# Mutations in a nanobody designed against a MoaD/ThiS family protein

The target was a MoaD/ThiS family protein from Nitrososphaerota.

Target sequence: MITLKLLGSIKKYCGKESIIVHEKEIMISSIFSILYQNMSNSKHIDTENLLILINGVDLSISGNGKKIKSGDIVTIANLVHGG

Starting nanobody, numbered sequentially along its chain: EVQLVESGGGLVQPGGSLRLSCTASGMSGPPLVMGWYRQAPGNQRELAATIDAEGTTNYADSVKGRFTISRDKNTVYLQMNSLKPEDTAVYYCHLINFYSASRVRSYWGQGTQVTVSS

The predicted pose of the binder on its target:
């Protein structure tokens, strides 16, 4: 299982501290589709400045092709706005 | 610098169709997410549709079954069918992409007006 840890305003928009993804692997871009699917309303999501870490470490600029695997913990946080 | 160029808005009768397009440039590689938001007078901007780099789509309940989002690399399209007066809004092209290691942000188009009225 993959764990998405949600901090700041992302937690507020989703109404959860975490999302469990029951997949062996996902692409990094899929995070946003999962977030949208877990939003309690469709009006607005604050994506203006987000930090994304896998197991507490930074992604590279080429991270669009990076896969997230079962056992990974992904942290998603706003850098400028808080909840 | 990232640029978004929108087209396809206009005036249409109820039941009609419009196709919006938006091309993004100034990035190294495809955006993580592309999509459309809309804002009607007196309302907050709301999500209409998104599509990620894998082709996974998401739609607001109010447009499901009528709108279809699609994507060809850095160009996103919104086919809007069975338009209703309630769809009248400024439609904004939107994308999410990396701007540095581990950091992503949103980019917005200037907006295109869609008006549905008889």
């Amino acid at each position: 299982m993959i764990t998405l840890k949600l901090l700041g305003s992302i937690k507020k928009y989703c109404g959860k501290e975490s999302i469990i993804v029951h997949e062996k692997e996902i692409m990094i871009s899929s995070i946003f589709s999962i977030l949208y699917q877990n939003m309690s309303n469709s009006k607005h999501i604050d994506t203006e400045n987000l930090l994304i870490l896998i197991n507490g470490v930074d992604l590279s600029i080429s991270g669009n092709g990076k896969k997230i695997k079962s056992g990974d913990i992904v942290t998603i946080a706003n850098l400028v706005h808080g909840g | 610098e990232v640029q978004l160029v929108e087209s396809g808005g206009g005036l249409v009768q109820p039941g009609g169709s419009l196709r919006l397009s938006c091309t993004a440039s100034g990035m190294s590689g495809p955006p993580l997410v592309m999509g459309w938001y809309r804002q009607a007078p007196g309302n907050q901007r709301e999500l209409a549709a998104t599509i990620d780099a894998e082709g996974t789509t998401n739609y607001a309940d109010s447009v499901k079954g009528r709108f279809t989002i699609s994507r060809d690399k850095n160009t996103v399209y919104l086919q809007m069918n069975s338009l209703k007066p309630e769809d009248t809004a400024v439609y904004y092209c939107h994308l999410i992409n990396f701007y540095s290691a581990s950091r992503v942000r949103s980019y917005w188009g200037q907006g295109t007006q869609v008006t549905v009225s008889s």

All structures and binding effects described here were predicted by computation, not measured.

Candidate 1. N58S/F98Y changed the binder's N58 in CDR2, which lay against target Y36, and F98 in CDR3, which met target L59 and N64. In this variant, predicted recognition of the target was poorer than in the starting design. Y98 added a hydrogen bond to N64, but S58 only grazed the target, and binder Y99 lost hold of target N49. Shortening residue 58 may have cost useful packing, although neither mutation was tried alone.

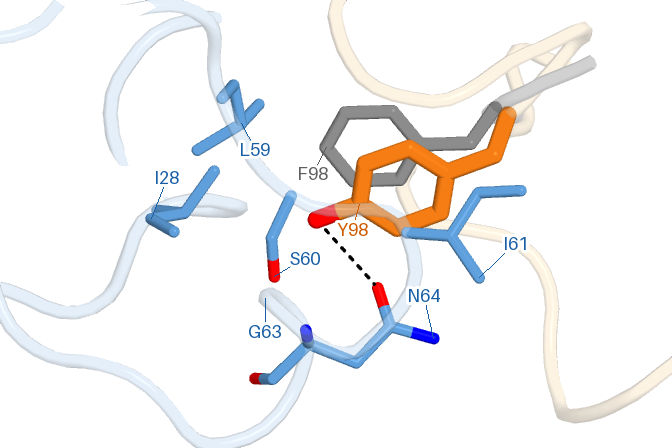
F98Y near target L59 and N64, with the old side chain in gray, the new one in orange and target residues in blue. Each close-up shows one of several predicted models, with close polar atoms joined by dashes; the discussion ignores those that don't recur across predictions.

Candidate 2. N58D replaced the same amide beside target Y36 with a carboxylate. Compared with the starting design, this binder showed a large loss of predicted affinity. No reliable complex emerged. Since the two residues are similar in size, the likely cause was the cost of burying a negative charge against the aromatic ring.

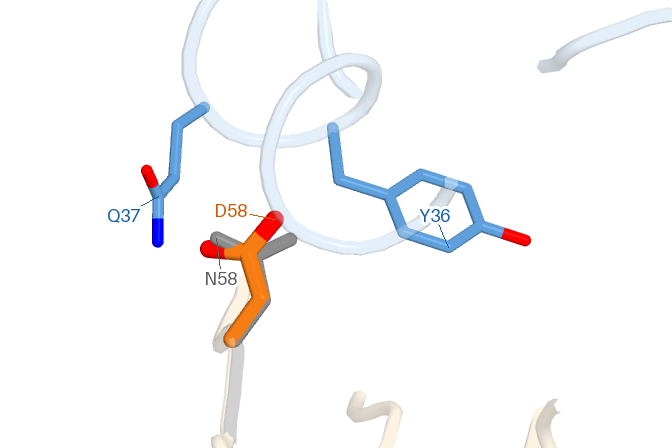
N58D, overlaid on the earlier pose, with target Y36 and Q37.

Candidate 3. L32E/E54Y altered L32 in CDR1, which rested on target S29 and F32, and E54 in CDR2, which touched target M27. Engineered into the starting design, the pair greatly loosened modelled binding. The binder's position became uncertain. Glutamate would be a poor partner for the target's phenylalanine, but E54Y may also have contributed.

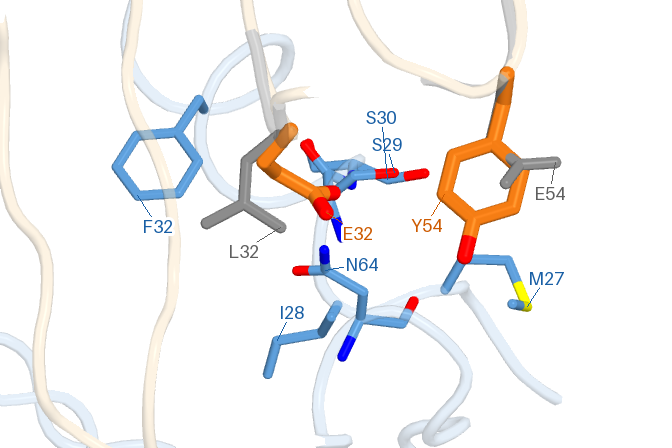
L32E/E54Y, overlaid on the earlier pose, with target M27, S29 and F32.

Candidate 4. L32F put an aromatic ring in place of the leucine on target S29 and F32. Predicted recognition was far poorer than in the starting design, and no dependable pose was found. Hydrophobicity alone was apparently not enough here, and the site may require the size and shape of leucine.

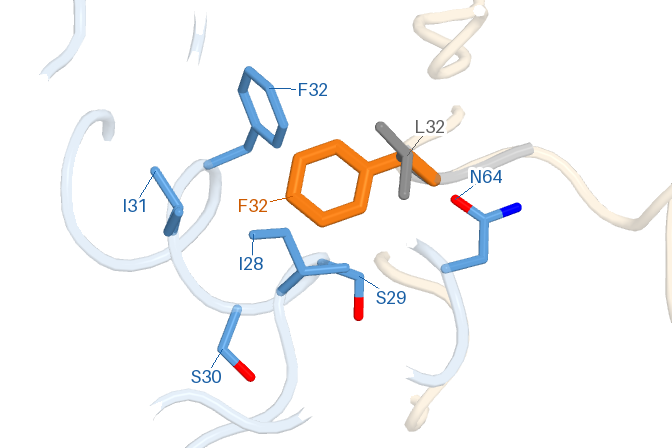
L32F, overlaid on the earlier pose, with target S29 and F32.

Candidate 5. V104Q changed a CDR3 valine that nestled among target F32, L50 and I52 while its backbone hydrogen-bonded to L50. Relative to the starting design, the variant showed a steep loss of computed affinity. It could not be placed reliably on the target, probably because this nonpolar patch offered little to satisfy a buried amide.

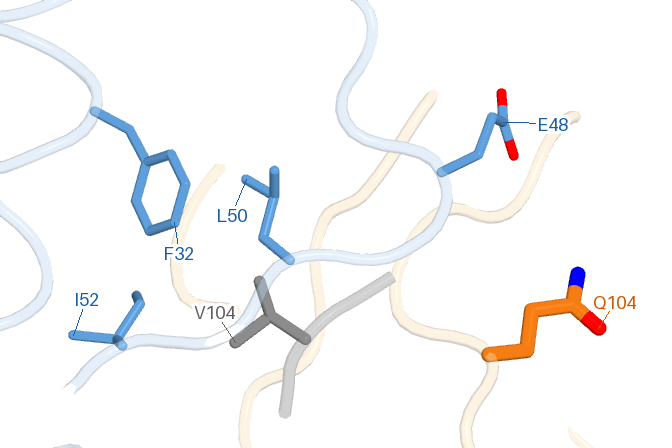
V104Q, overlaid on the earlier pose, with target F32, L50 and I52.

Candidate 6. I96L shifted the branch point of a CDR3 side chain that contacted target F32 and T47. The mutation tightened predicted binding and was carried forward. L96 kept F32 but left T47, and framework Q44 gained a hydrogen bond to target H44. Binder L47 lost its contacts with target Y36 and K43, and V104 its packing on L50, so the contacts did not readily explain the gain.

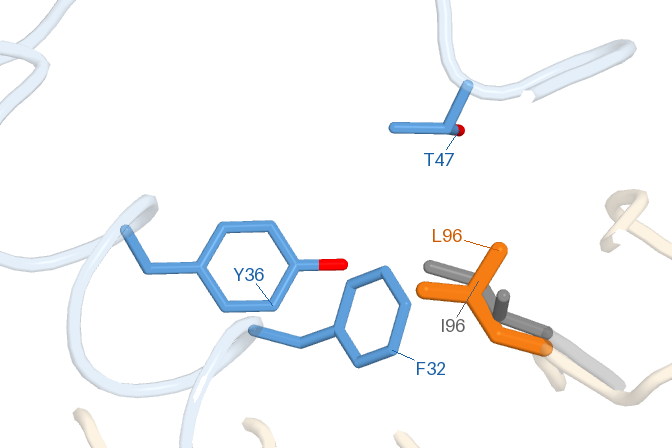
I96L with target F32, Y36 and T47.

Candidate 7. D52N/S102T changed D52 in CDR2, which touched target S29 and hydrogen-bonded to S33, and S102 in CDR3. That serine paired backbones with target I52, also hydrogen-bonded to the main chain of I52 and L59, and lay against D58. Modelled recognition was much poorer than in the best design so far, with no credible pose. A weaker bond to S33 or crowding by threonine's methyl group could have been responsible.

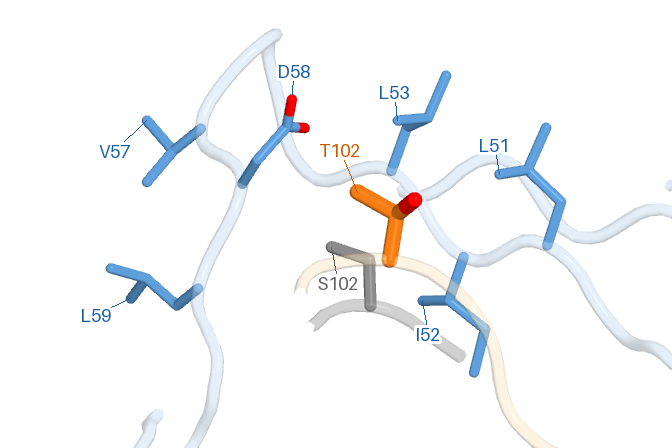
S102T with target I52, D58 and L59.

Candidate 8. Y99R/S102R/R105L altered three CDR3 residues: Y99, hydrogen-bonded to target N49; S102, held against target I52 and L59; and R105, which only brushed target T47 and E48. Against the best design so far, this binder showed a large loss of expected affinity. Its placement was unresolved. Arginine seemed too large for the serine's niche, though the mutations could not be judged separately.

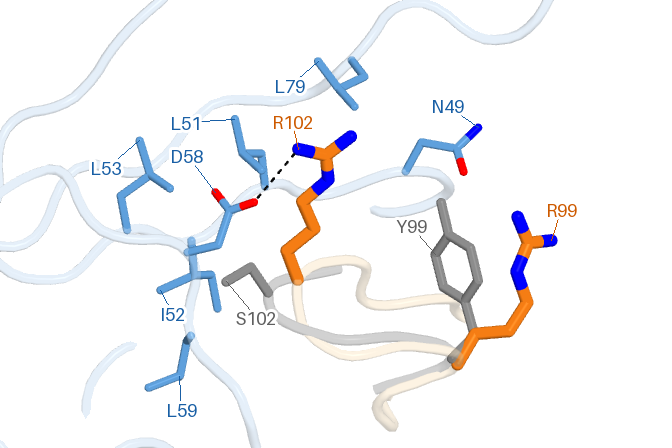
Y99R and S102R with target N49, I52, D58 and L59.

Candidate 9. T50S/R103P/R105G changed T50 in CDR2, which met target Y36, R103, which lay on target L79, and the lightly engaged R105. Together the mutations severely loosened predicted binding, and no trustworthy complex was obtained. Proline and glycine on either side of V104 may have disturbed the backbone that paired with the target's strand, while T50S removed a methyl group near Y36.

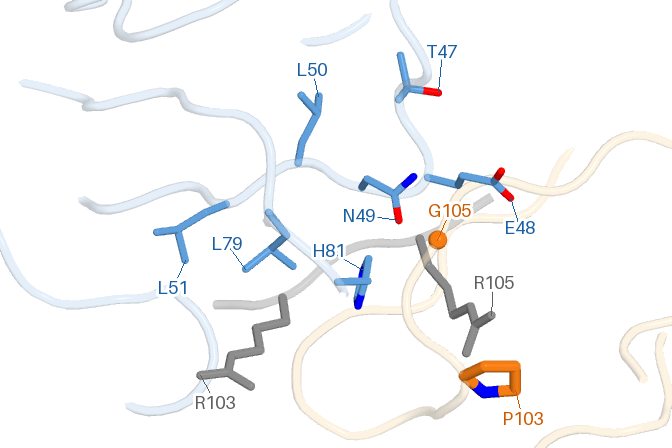
R103P and R105G with target T47, E48, L50 and L79.

Candidate 10. V33N introduced an amide at a CDR1 position that packed against target F32. Predicted recognition was about equal to that of the best design so far, and the mutation was not adopted at this step. N33 still touched F32. Framework Y37 gained a hydrogen bond to target Y36 and L47 recovered its contacts, while Q44 lost its bond to target H44, changes that may have balanced out.

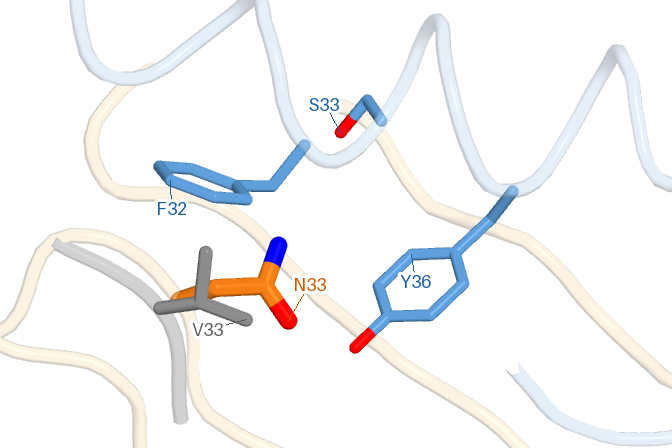
V33N with target F32, S33 and Y36.

Candidate 11. S102M alone replaced the serine that bonded to the main chain of target I52 and L59. Compared with the best design so far, the binder showed a large loss of computed affinity. M102 lay against target L51 and D58, but the position's hydrogen bonds were gone, including the backbone pairing. Nonpolar contact apparently could not replace a small hydroxyl-bearing residue, consistent with the threonine and arginine candidates.

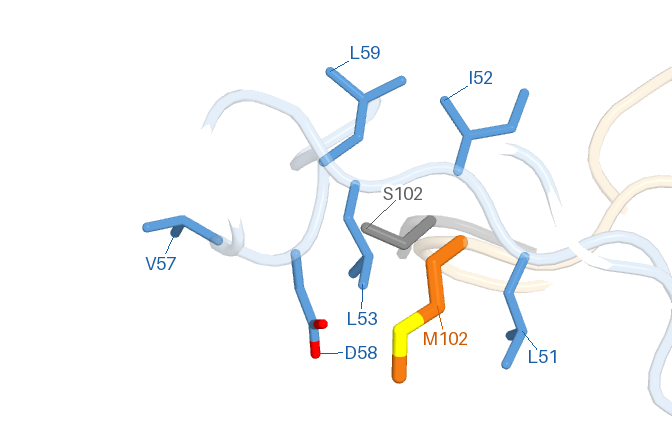
S102M with target L51, I52, D58 and L59.

Candidate 12. V33N/N58V changed the binder's V33, on target F32, and N58, on target Y36. Engineered into the best design so far, the pair tightened predicted binding, and both were kept. V58 spread across target S33, Y36 and Q37, while framework Y37 and L47 also engaged Y36. Because V33N alone had been neutral, the gain probably came from N58V, at least alongside N33. A compact nonpolar group seemed to suit this helix face.

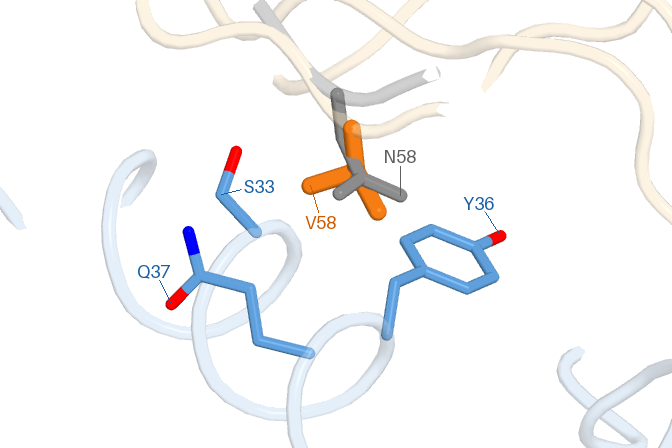
N58V with target S33, Y36 and Q37.

Candidate 13. R103F/V104Q replaced the arginine on target L79 and the valine that touched target F32 and paired with L50. Modelled recognition was far poorer than in the best design so far, and the binder found no convincing pose. V104Q had done the same by itself, so little could be learned about R103F.

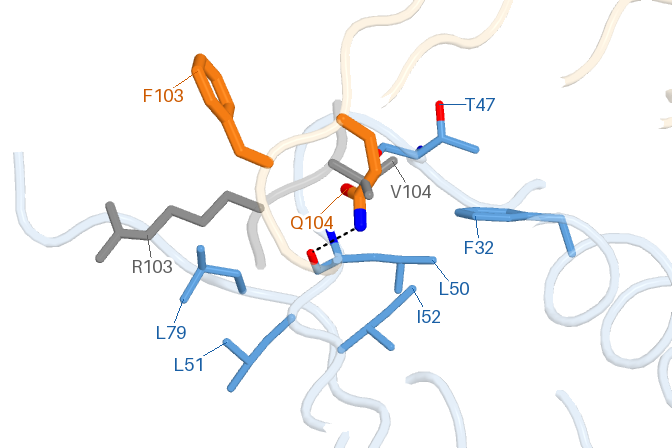
R103F/V104Q with target F32, L50, I52 and L79.

Candidate 14. V58I/R103M/V104W changed the binder residues lying, respectively, on the target helix around Y36, on L79, and on F32. Relative to the best design so far, this binder showed a large loss of predicted affinity. I58 kept the valine's contacts, M103 added N49, and W104 reached target I28, I31, L50 and I52. However, binder L32 and W104 were both out of contact with target F32, and T50 left Y36. The bulky indole may have shifted the binder, though it was not tried alone.

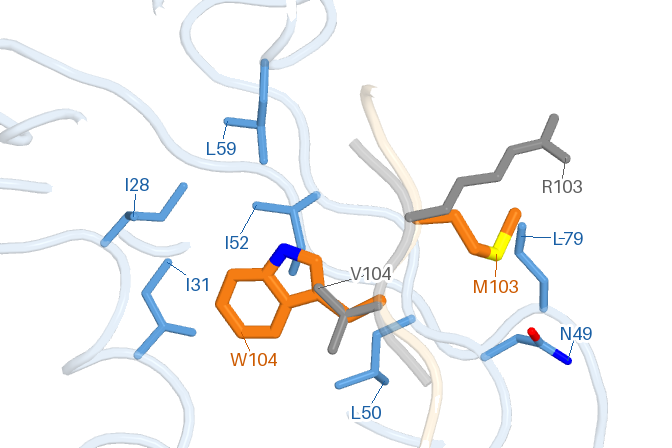
R103M and V104W with target I28, I31, N49, L50, I52 and L79.

Candidate 15. G29S/L96I/A101V changed G29 in CDR1, which had no stable contact, L96, by then touching target F32 and T47, and A101 in CDR3, which skimmed target S60. The mutations tightened computed binding, and all were retained. Binder S29 grazed target N64, the restored I96 kept the leucine's partners, and V101 packed against target D58. V104 regained L50 and I52. Better seating of CDR3 was a plausible cause, but no single mutation could be credited.

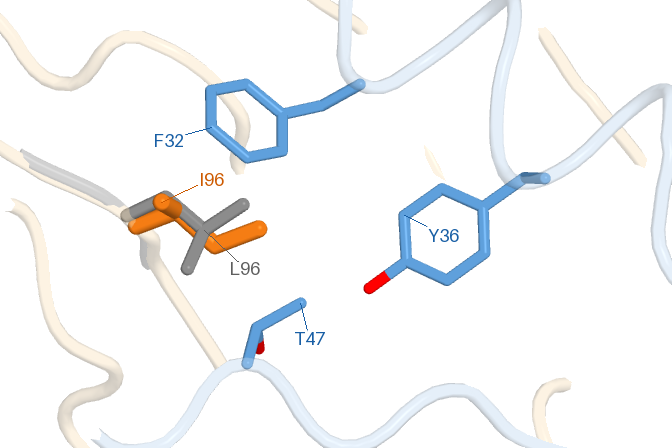
L96I with target F32, Y36 and T47.

Candidate 16. E54K/Y99F changed E54, which touched target M27 and hydrogen-bonded to target S29, and Y99, which packed against and hydrogen-bonded to target N49. Predicted recognition was poorer than in the best design so far. K54 made no lasting contact, and F99 stayed on N49 without the hydrogen bond. The loss of either polar interaction could have accounted for the decline.

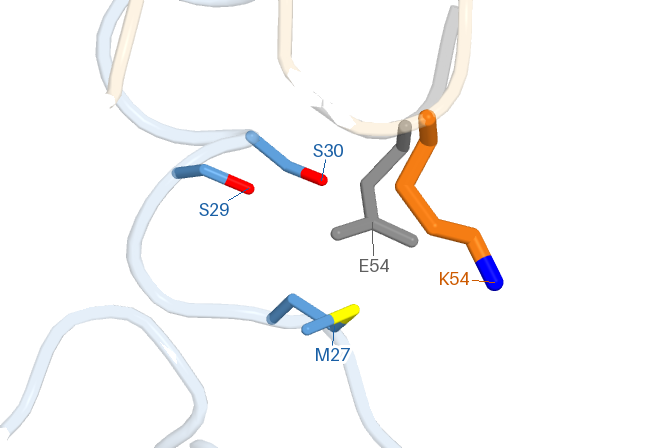
E54K with target M27, S29 and S30.

Candidate 15 was the best design overall. It differed from the start by G29S/V33N/N58V/A101V, had a confidently modelled interface, and was predicted to bind far better.

Final sequence: EVQLVESGGGLVQPGGSLRLSCTASGMSSPPLNMGWYRQAPGNQRELAATIDAEGTTVYADSVKGRFTISRDKNTVYLQMNSLKPEDTAVYYCHLINFYSVSRVRSYWGQGTQVTVSS

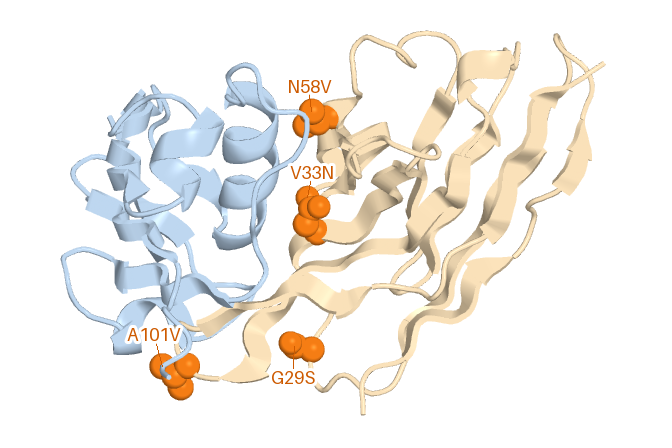
The final complex, with the target in pale blue, the binder in pale orange and side chains that differ from the start as orange spheres.

The predictions favored a binder that covered the target's F32/Y36 helix with moderately sized side chains and paired CDR3 with the strand at L50 and I52. Around target F32, they favored leucine at binder position 32, valine at 104 and isoleucine or leucine at 96, while 33 accepted valine or asparagine. Valine at 58 suited target Y36, and serine at 102 supplied hydrogen bonds to the target's main chain. Retaining the polar contacts of binder D52, E54 and Y99 also appeared preferable, although these were changed only in combinations. The changes to avoid were a negative charge at 58, glutamate or phenylalanine at 32, glutamine and probably tryptophan at 104, and residues larger than serine at 102.